User: What is the target, and where does the binder sit on it? Here are the sequences.

Target: MEKVIIDTDLYIDWINGGGHEDFLIQRPFLRYMSAVVLMELRAGASRQADRALVQRLYDTFARTGRLLNPSPSVFWEAGRVLLLLQRSFHYELKKRFPIINDVLIALTCREIGATLISRNVKDFKTIQRLVPFRLIAIE

Starting binder: DDDIDFEAMVLIFLRAFRIIANNPDLSEEEKLDLLDEIYDEVVDKFPGRGDEILEIYEELKKEIKKR

Predicted starting complex, target first:
Amino acid sequence: MEKVIIDTDLYIDWINGGGHEDFLIQRPFLRYMSAVVLMELRAGASRQADRALVQRLYDTFARTGRLLNPSPSVFWEAGRVLLLLQRSFHYELKKRFPIINDVLIALTCREIGATLISRNVKDFKTIQRLVPFRLIAIE
Amino acid sequence: DDDIDFEAMVLIFLRAFRIIANNPDLSEEEKLDLLDEIYDEVVDKFPGRGDEILEIYEELKKEIKKR
Repeated sequence: MEKVIIDTDLYIDWINGGGHEDFLIQRPFLRYMSAVVLMELRAGASRQADRALVQRLYDTFARTGRLLNPSPSVFWEAGRVLLLLQRSFHYELKKRFPIINDVLIALTCREIGATLISRNVKDFKTIQRLVPFRLIAIE
Repeated sequence: DDDIDFEAMVLIFLRAFRIIANNPDLSEEEKLDLLDEIYDEVVDKFPGRGDEILEIYEELKKEIKKR
């Protein structure tokens, strides 16, 4: 069964409009939840119902043992990838703060052998030029 | 796998809950009635998980009543 991590943007799309059910529900994936994704979902949860929803996502993946923190190795490698993004692709971390989270998510996918599923095609394709990981890009 | 089915069940429940809870045209009573319908559907779809479904249902019901 294929291991996947679902990016924040797909969760938001699905919650708001019901898109991406093929990736989120119907396909027989082994879904891992990134604590970074949950952090982003929680930070954007302005409504009480949204906060309750994010709390239940946390509880569910914690209960099943598929809630992941970035490892120390992932953080260490993220420093190298962020340096190269700045030097080779002219990312300005102050203007592109969310790229830090994207790198942590991608490197977690690489560490556990999971495929990342995301709508952020441009940034993840750029990261992919610096470090290999599997990506399903949704347009 | 039982954990994969549990995760899928939770995602279905949460999508329905968010649509219901954020609908400004529904009264509290109407929201609770719709949540009851979703509860019944989820119990039918996942017959071995009644206790877990009830736990989630009661939690989501409390969230609706806070408003």

Reply: The target is a bacterial VapC family toxin from a type II toxin-antitoxin system. The site is mostly helical, mixing nonpolar residues such as Trp14, Ile25 and Leu53 with charged ones such as Asp50, Arg56 and Arg63. The 67-residue minibinder meets it with helices 1 and 3. All structures and outcomes here are computed by a predictive model, not measured in an assay.

User: Taking each binder variant against the working design, the best so far, what does Glu7 to Ile do?

Reply: It is predicted to impair binding. Glu7, in helix 1, touches target Phe61, hydrogen bonds to Thr64 and forms a salt bridge with Arg66. Isoleucine can make neither polar interaction, which may explain why the variant has no reliable placement.

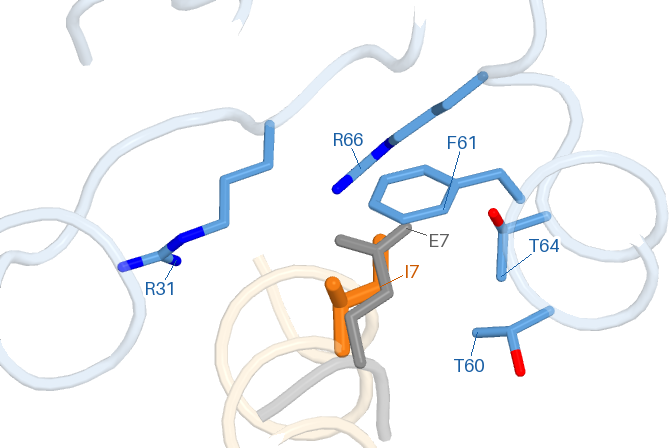
Binder Glu7 to Ile near target Phe61, Thr64 and Arg66, with the old side chain gray, the new one orange and target residues blue. Here and below, any dashes link polar atoms that lie close in one sampled model; the description keeps to bonds found in a majority of the models.

User: What about Glu7 to Arg, Glu55 to Arg and Glu59 to Lys together?

Reply: Predicted affinity falls sharply. These glutamates face target Arg66, Arg63 and Arg56 respectively, though Glu55 only grazes its partner. Charge repulsion is a plausible cause, but the new pose is uncertain and no single replacement can be blamed.

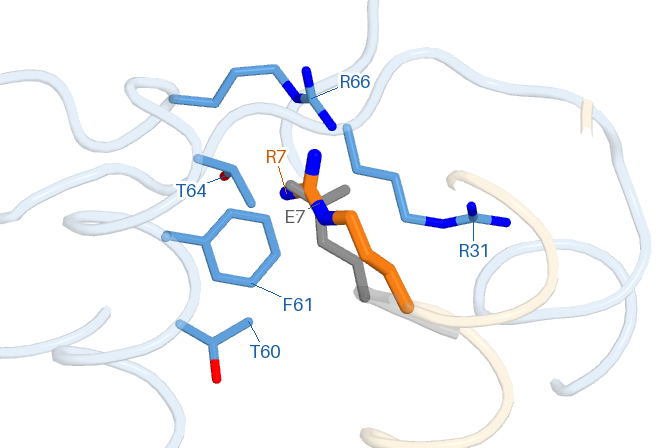
Binder Glu7 to Arg, overlaid on the earlier pose, near target Phe61, Thr64 and Arg66.

User: And Glu52 to Tyr?

Reply: The predicted effect is negative. Glu52, in helix 3, forms a salt bridge with target Arg63 that a neutral ring cannot reproduce. The variant's placement is too uncertain to say what tyrosine does instead.

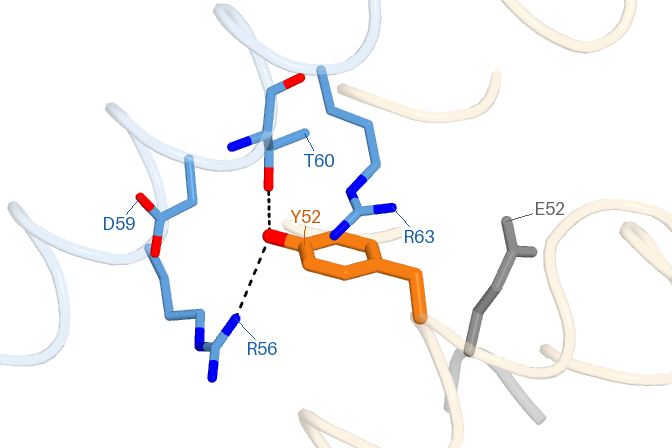
Binder Glu52 to Tyr near target Asp59, Thr60 and Arg63.

User: How does Glu59 to Asp fare?

Reply: It is expected to reduce affinity. Glu59, also in helix 3, pairs with target Arg56. Aspartate keeps the charge but is one carbon shorter, so reach may matter, though there is no dependable pose to confirm it.

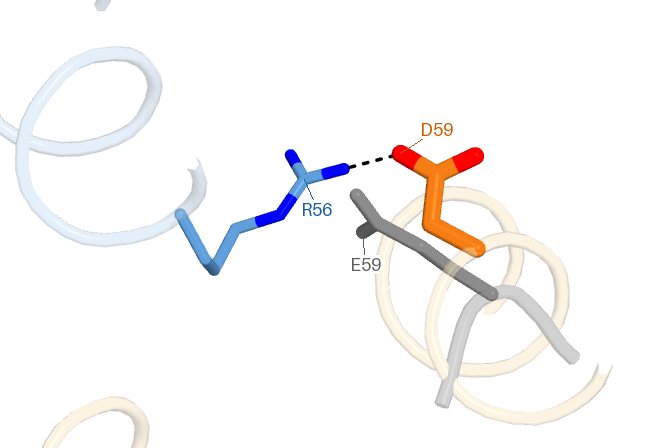
Binder Glu59 to Asp beside target Arg56.

User: What happens with Lys66 to His?

Reply: It is predicted to be very harmful. Lys66, at the end of helix 3, rests against target Gln48. A compact ring may substitute poorly for that long, flexible chain, but the variant cannot be placed reliably.

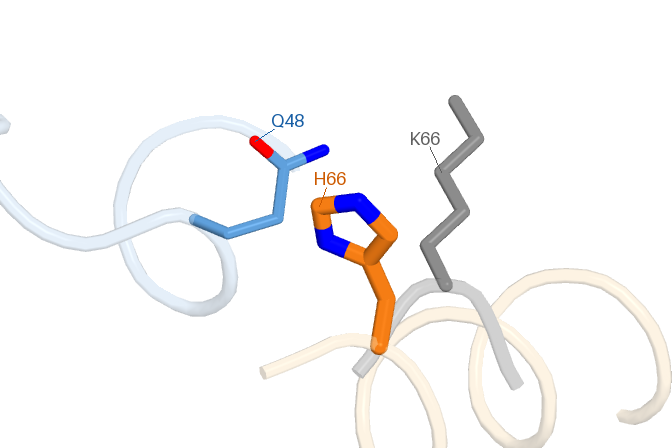
Binder Lys66 to His beside target Gln48.

User: And Lys66 to Asn?

Reply: Predicted affinity falls, though less than with histidine, and the pose is again unsettled. Both replacements shorten the side chain and give up a dependable positive charge, so either property could matter near target Gln48.

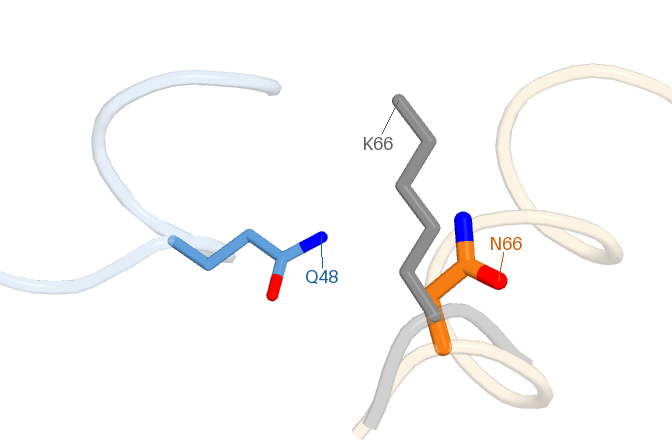
Binder Lys66 to Asn beside target Gln48.

User: What does Glu63 to Val do?

Reply: It is predicted to improve binding, and Val63 joins the working design. Glu63, in helix 3, hydrogen bonds to target Gln48 and touches Ala52. Valine gives up the bond but lies against both, suggesting that a small nonpolar group suits this patch. Elsewhere, binder Arg15 gains a hydrogen bond to the backbone of target Trp14, while binder Phe6 loses contact with target Arg63.

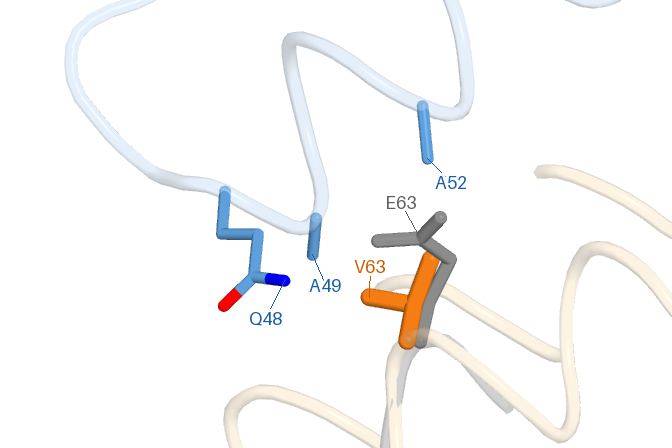
Binder Glu63 to Val near target Gln48, Ala49 and Ala52.

User: How about Phe6 to Leu?

Reply: The predicted effect is strongly negative, and no trustworthy pose emerges. Phe6, in helix 1, has no consistent target contact in the working design, so the contacts do not explain this result.

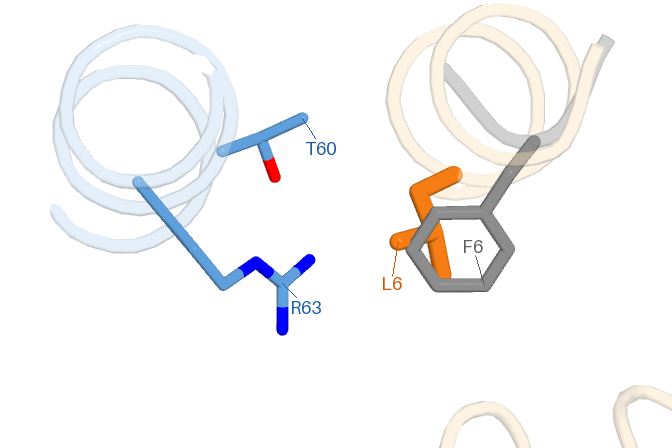
Binder Phe6 to Leu near target Thr60 and Arg63.

User: And Ala8 to Val?

Reply: Predicted affinity rises substantially, and Val8 is carried forward. Both residues touch target Ile25 from helix 1, but valine's two extra carbons probably fit that nonpolar surface more snugly. Binder Phe6 also regains contact with target Arg63 and Thr64, although binder Arg49 now lies near the like charge of target Arg63.

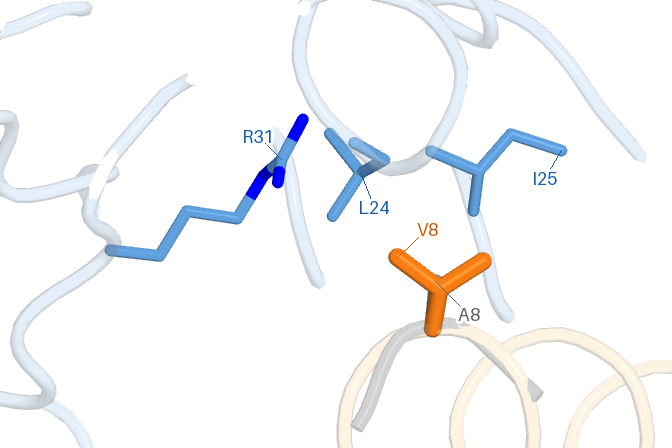
Binder Ala8 to Val near target Leu24, Ile25 and Arg31.

User: What comes of Glu59 to Pro?

Reply: It is predicted to be harmful. The salt bridge with target Arg56 gives way to a glancing touch, and proline may also distort the helix. Binder Phe6 loses contact with target Thr64, as does binder Val63 with target Ala52.

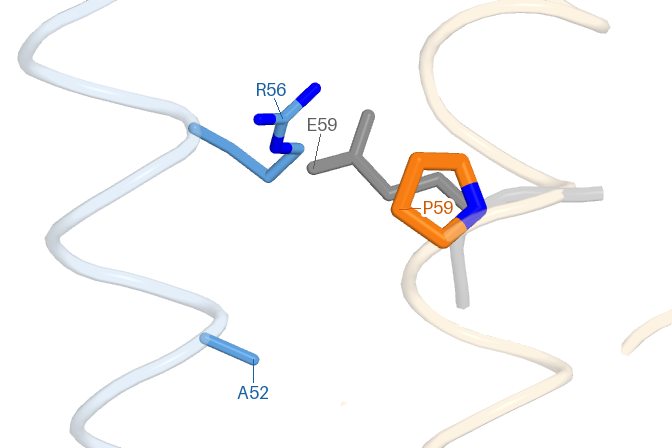
Binder Glu59 to Pro near target Ala52 and Arg56.

User: What about combining Ile4 to Asn, Arg18 to Lys and Glu52 to Tyr?

Reply: The combination is expected to reduce affinity. In helix 1, Asn4 keeps target Leu30 but loses Met1. Lys18 retains the salt bridge to target Asp50 and bonds to the backbone of Ile15, but lacks arginine's contacts with Asn16 and Leu53. Tyr52 trades the salt bridge with target Arg63 for hydrogen bonds to Thr60 and wider packing. Binder Phe6 also loses its contacts, and the cost cannot be assigned to one replacement.

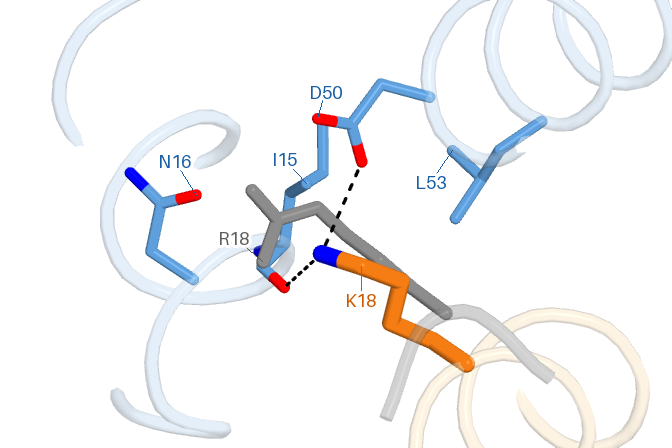
Binder Arg18 to Lys near target Ile15, Asn16, Asp50 and Leu53.

User: How does Glu59 to Asp fare in the present working design?

Reply: It is predicted to impair binding severely. Aspartate keeps the salt bridge to target Arg56 and is no longer close to the target's own Asp59, yet binder Phe6 loses target Thr64. Bridging with a shorter chain may shift the binder, but the contacts hardly explain so large a loss.

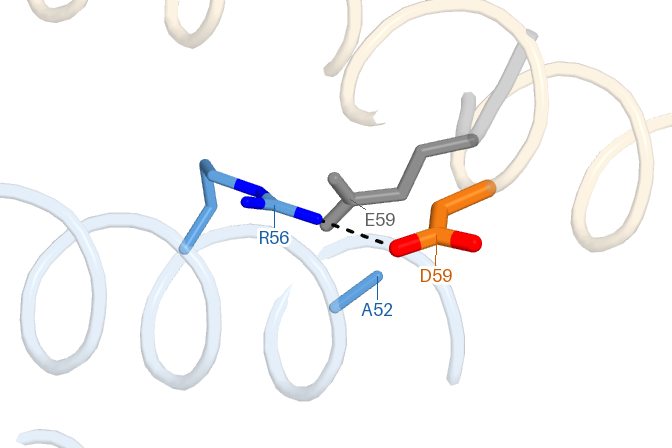
Binder Glu59 to Asp near target Ala52 and Arg56.

User: And Glu59 to Ser?

Reply: Predicted affinity falls steeply. A hydrogen bond replaces the salt bridge to target Arg56. Binder Glu55 gains a salt bridge with target Arg63, but binder Phe6 and Leu11 lose some packing. Glutamate's length and charge together seem to suit this position, though it is unclear why proline costs less than serine or aspartate.

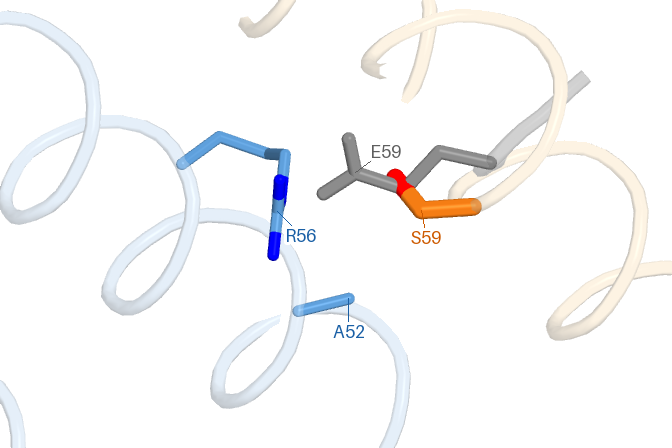
Binder Glu59 to Ser near target Ala52 and Arg56.

User: What do Leu14 to Tyr, Arg15 to Tyr and Asn22 to Tyr do together?

Reply: They are expected to reduce affinity greatly. Along helix 1, Leu14 nestles against target Leu53, Arg56 and Leu57. Binder Arg15 touches target Trp14 and pairs with Glu21, and binder Asn22 meets target Arg47. The bulky rings may crowd this face as well as removing a salt bridge, but the pose is unresolved and their effects cannot be separated.

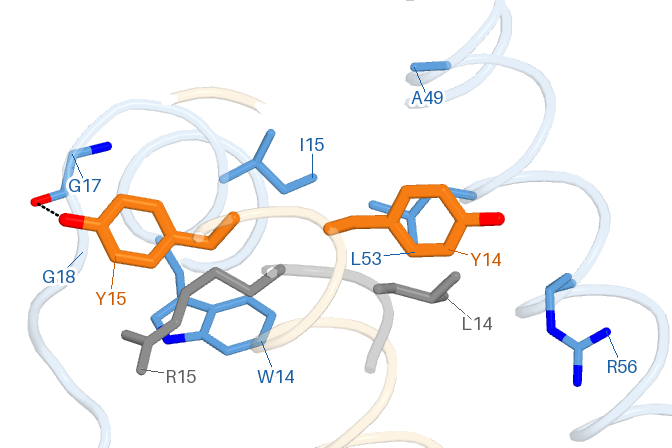
Binder Arg15 to Tyr and Leu14 to Tyr near target Trp14, Ile15, Leu53 and Arg56.

User: How about Ile56 to Tyr?

Reply: This is predicted to be very harmful. Ile56, in helix 3, lies against target Arg56. There may be too little room for tyrosine, although no credible pose is available to show a clash.

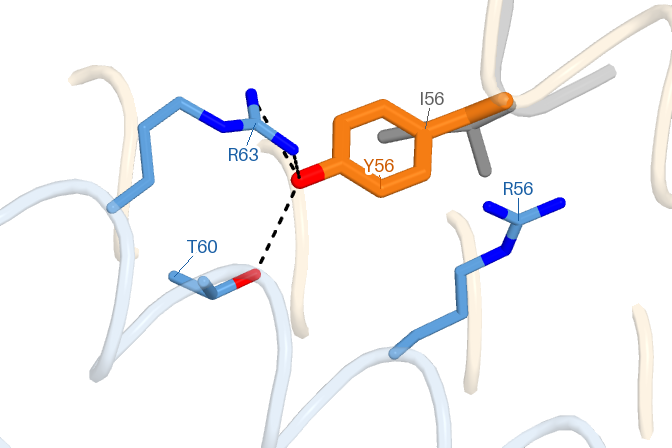
Binder Ile56 to Tyr near target Arg56, Thr60 and Arg63.

User: What about Leu14 to Ile, Asn22 to Gly and Leu60 to Phe?

Reply: Together they are expected to enhance affinity, and all three enter the working design. Ile14 keeps leucine's contacts with target Leu53, Arg56 and Leu57, while binder Gly22 lets go of target Arg47. In helix 3, Phe60 reaches target Arg56, whereas leucine has no steady partner. Binder Arg18 adds packing against target Asp50, and binder Val63 loses target Ala52. Aromatic rings often sit well against arginine, but no variant isolates that contribution.

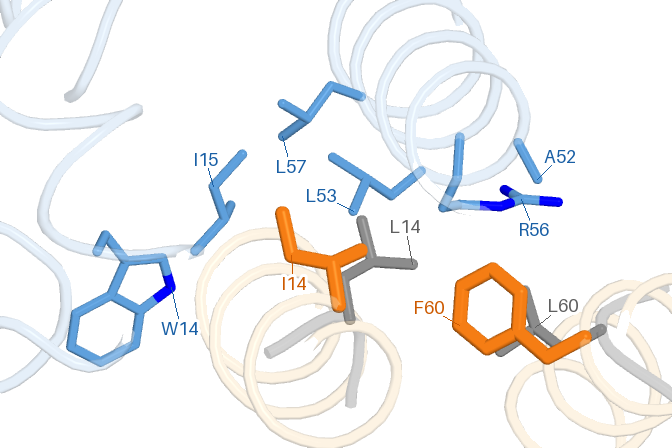
Binder Leu14 to Ile and Leu60 to Phe near target Leu53, Arg56 and Leu57.

User: And Asp1 to Asn, Asp3 to Ser and Arg67 to Lys?

Reply: Predicted affinity is essentially unchanged, so the working design stays as it is. The binder's end residues lose only faint contacts with target Arg66 and Arg47. Ser3 still touches target Thr64 and adds a hydrogen bond to Arg66. Gains and losses elsewhere may offset each other.

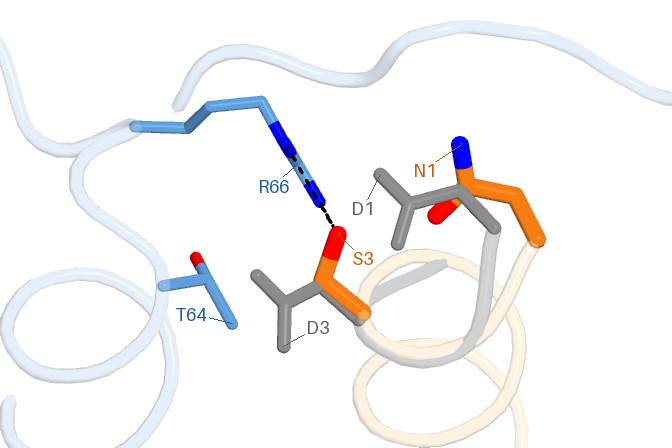
Binder Asp3 to Ser and Asp1 to Asn near target Thr64 and Arg66.

User: What does Glu52 to Tyr do alone in this working design?

Reply: The predicted effect is strongly negative. Tyrosine hydrogen bonds to target Thr60 and still touches Arg63, but the salt bridge is gone. Binder Phe6, Ile14 and Arg18 lose some packing, while binder Arg15 and Phe60 gain contacts. Every variant with Tyr52 fares worse, which suggests that the charge pair is worth more than anything the ring adds.

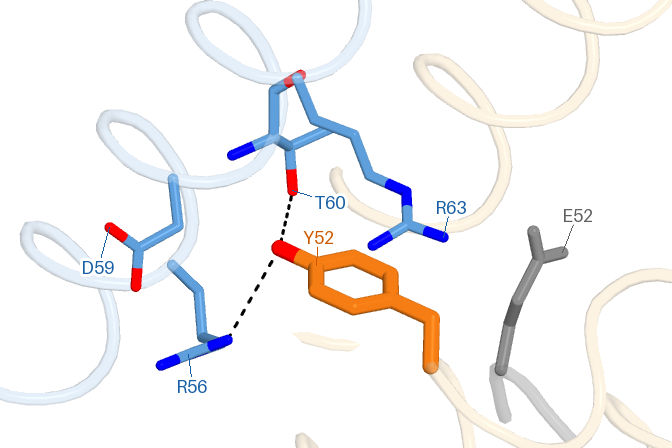
Binder Glu52 to Tyr near target Arg56, Asp59, Thr60 and Arg63.

User: Which design is best overall?

Reply: It is the one carrying Ala8 to Val, Leu14 to Ile, Asn22 to Gly, Leu60 to Phe and Glu63 to Val. Its interface is modelled with confidence, and its predicted binding is far better than the starting binder's.

Final binder: DDDIDFEVMVLIFIRAFRIIAGNPDLSEEEKLDLLDEIYDEVVDKFPGRGDEILEIYEEFKKVIKKR

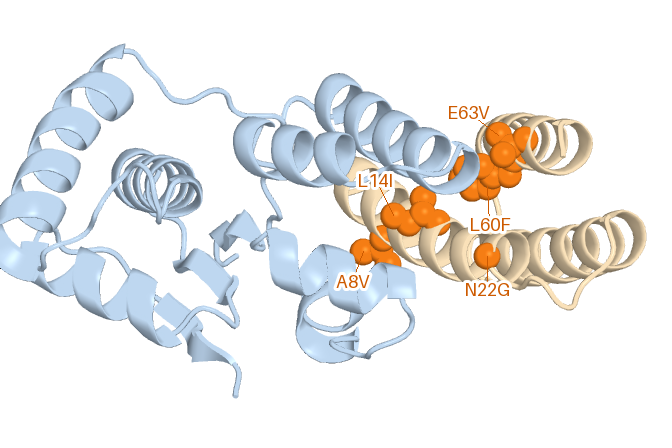
The whole final complex, with the target pale blue, the binder pale orange and side chains that differ from the start as orange spheres.

User: What does this target want from a binder?

Reply: The predictions favor a nonpolar center flanked by matched charges. On helix 1, binder Val8, Leu11 and Ile12 cover target Ile25, and binder Ile14 meets target Leu53 and Leu57. Valine at binder positions 8 and 63 has the clearest support, while Ile14, Gly22 and Phe60 are supported only as a group.

Around that center, they favor glutamates at binder positions 7, 52 and 59, facing target Arg66, Arg63 and Arg56 respectively. Binder Arg15 and Arg18 pair with target Glu21 and Asp50, though neither is varied alone. The predictions argue against neutralizing or reversing those glutamates, shortening Glu59, and putting tyrosine at binder position 56 or at 14, 15 and 22 together. They also favor keeping binder Phe6 and Lys66, which seem to matter more than their contacts suggest.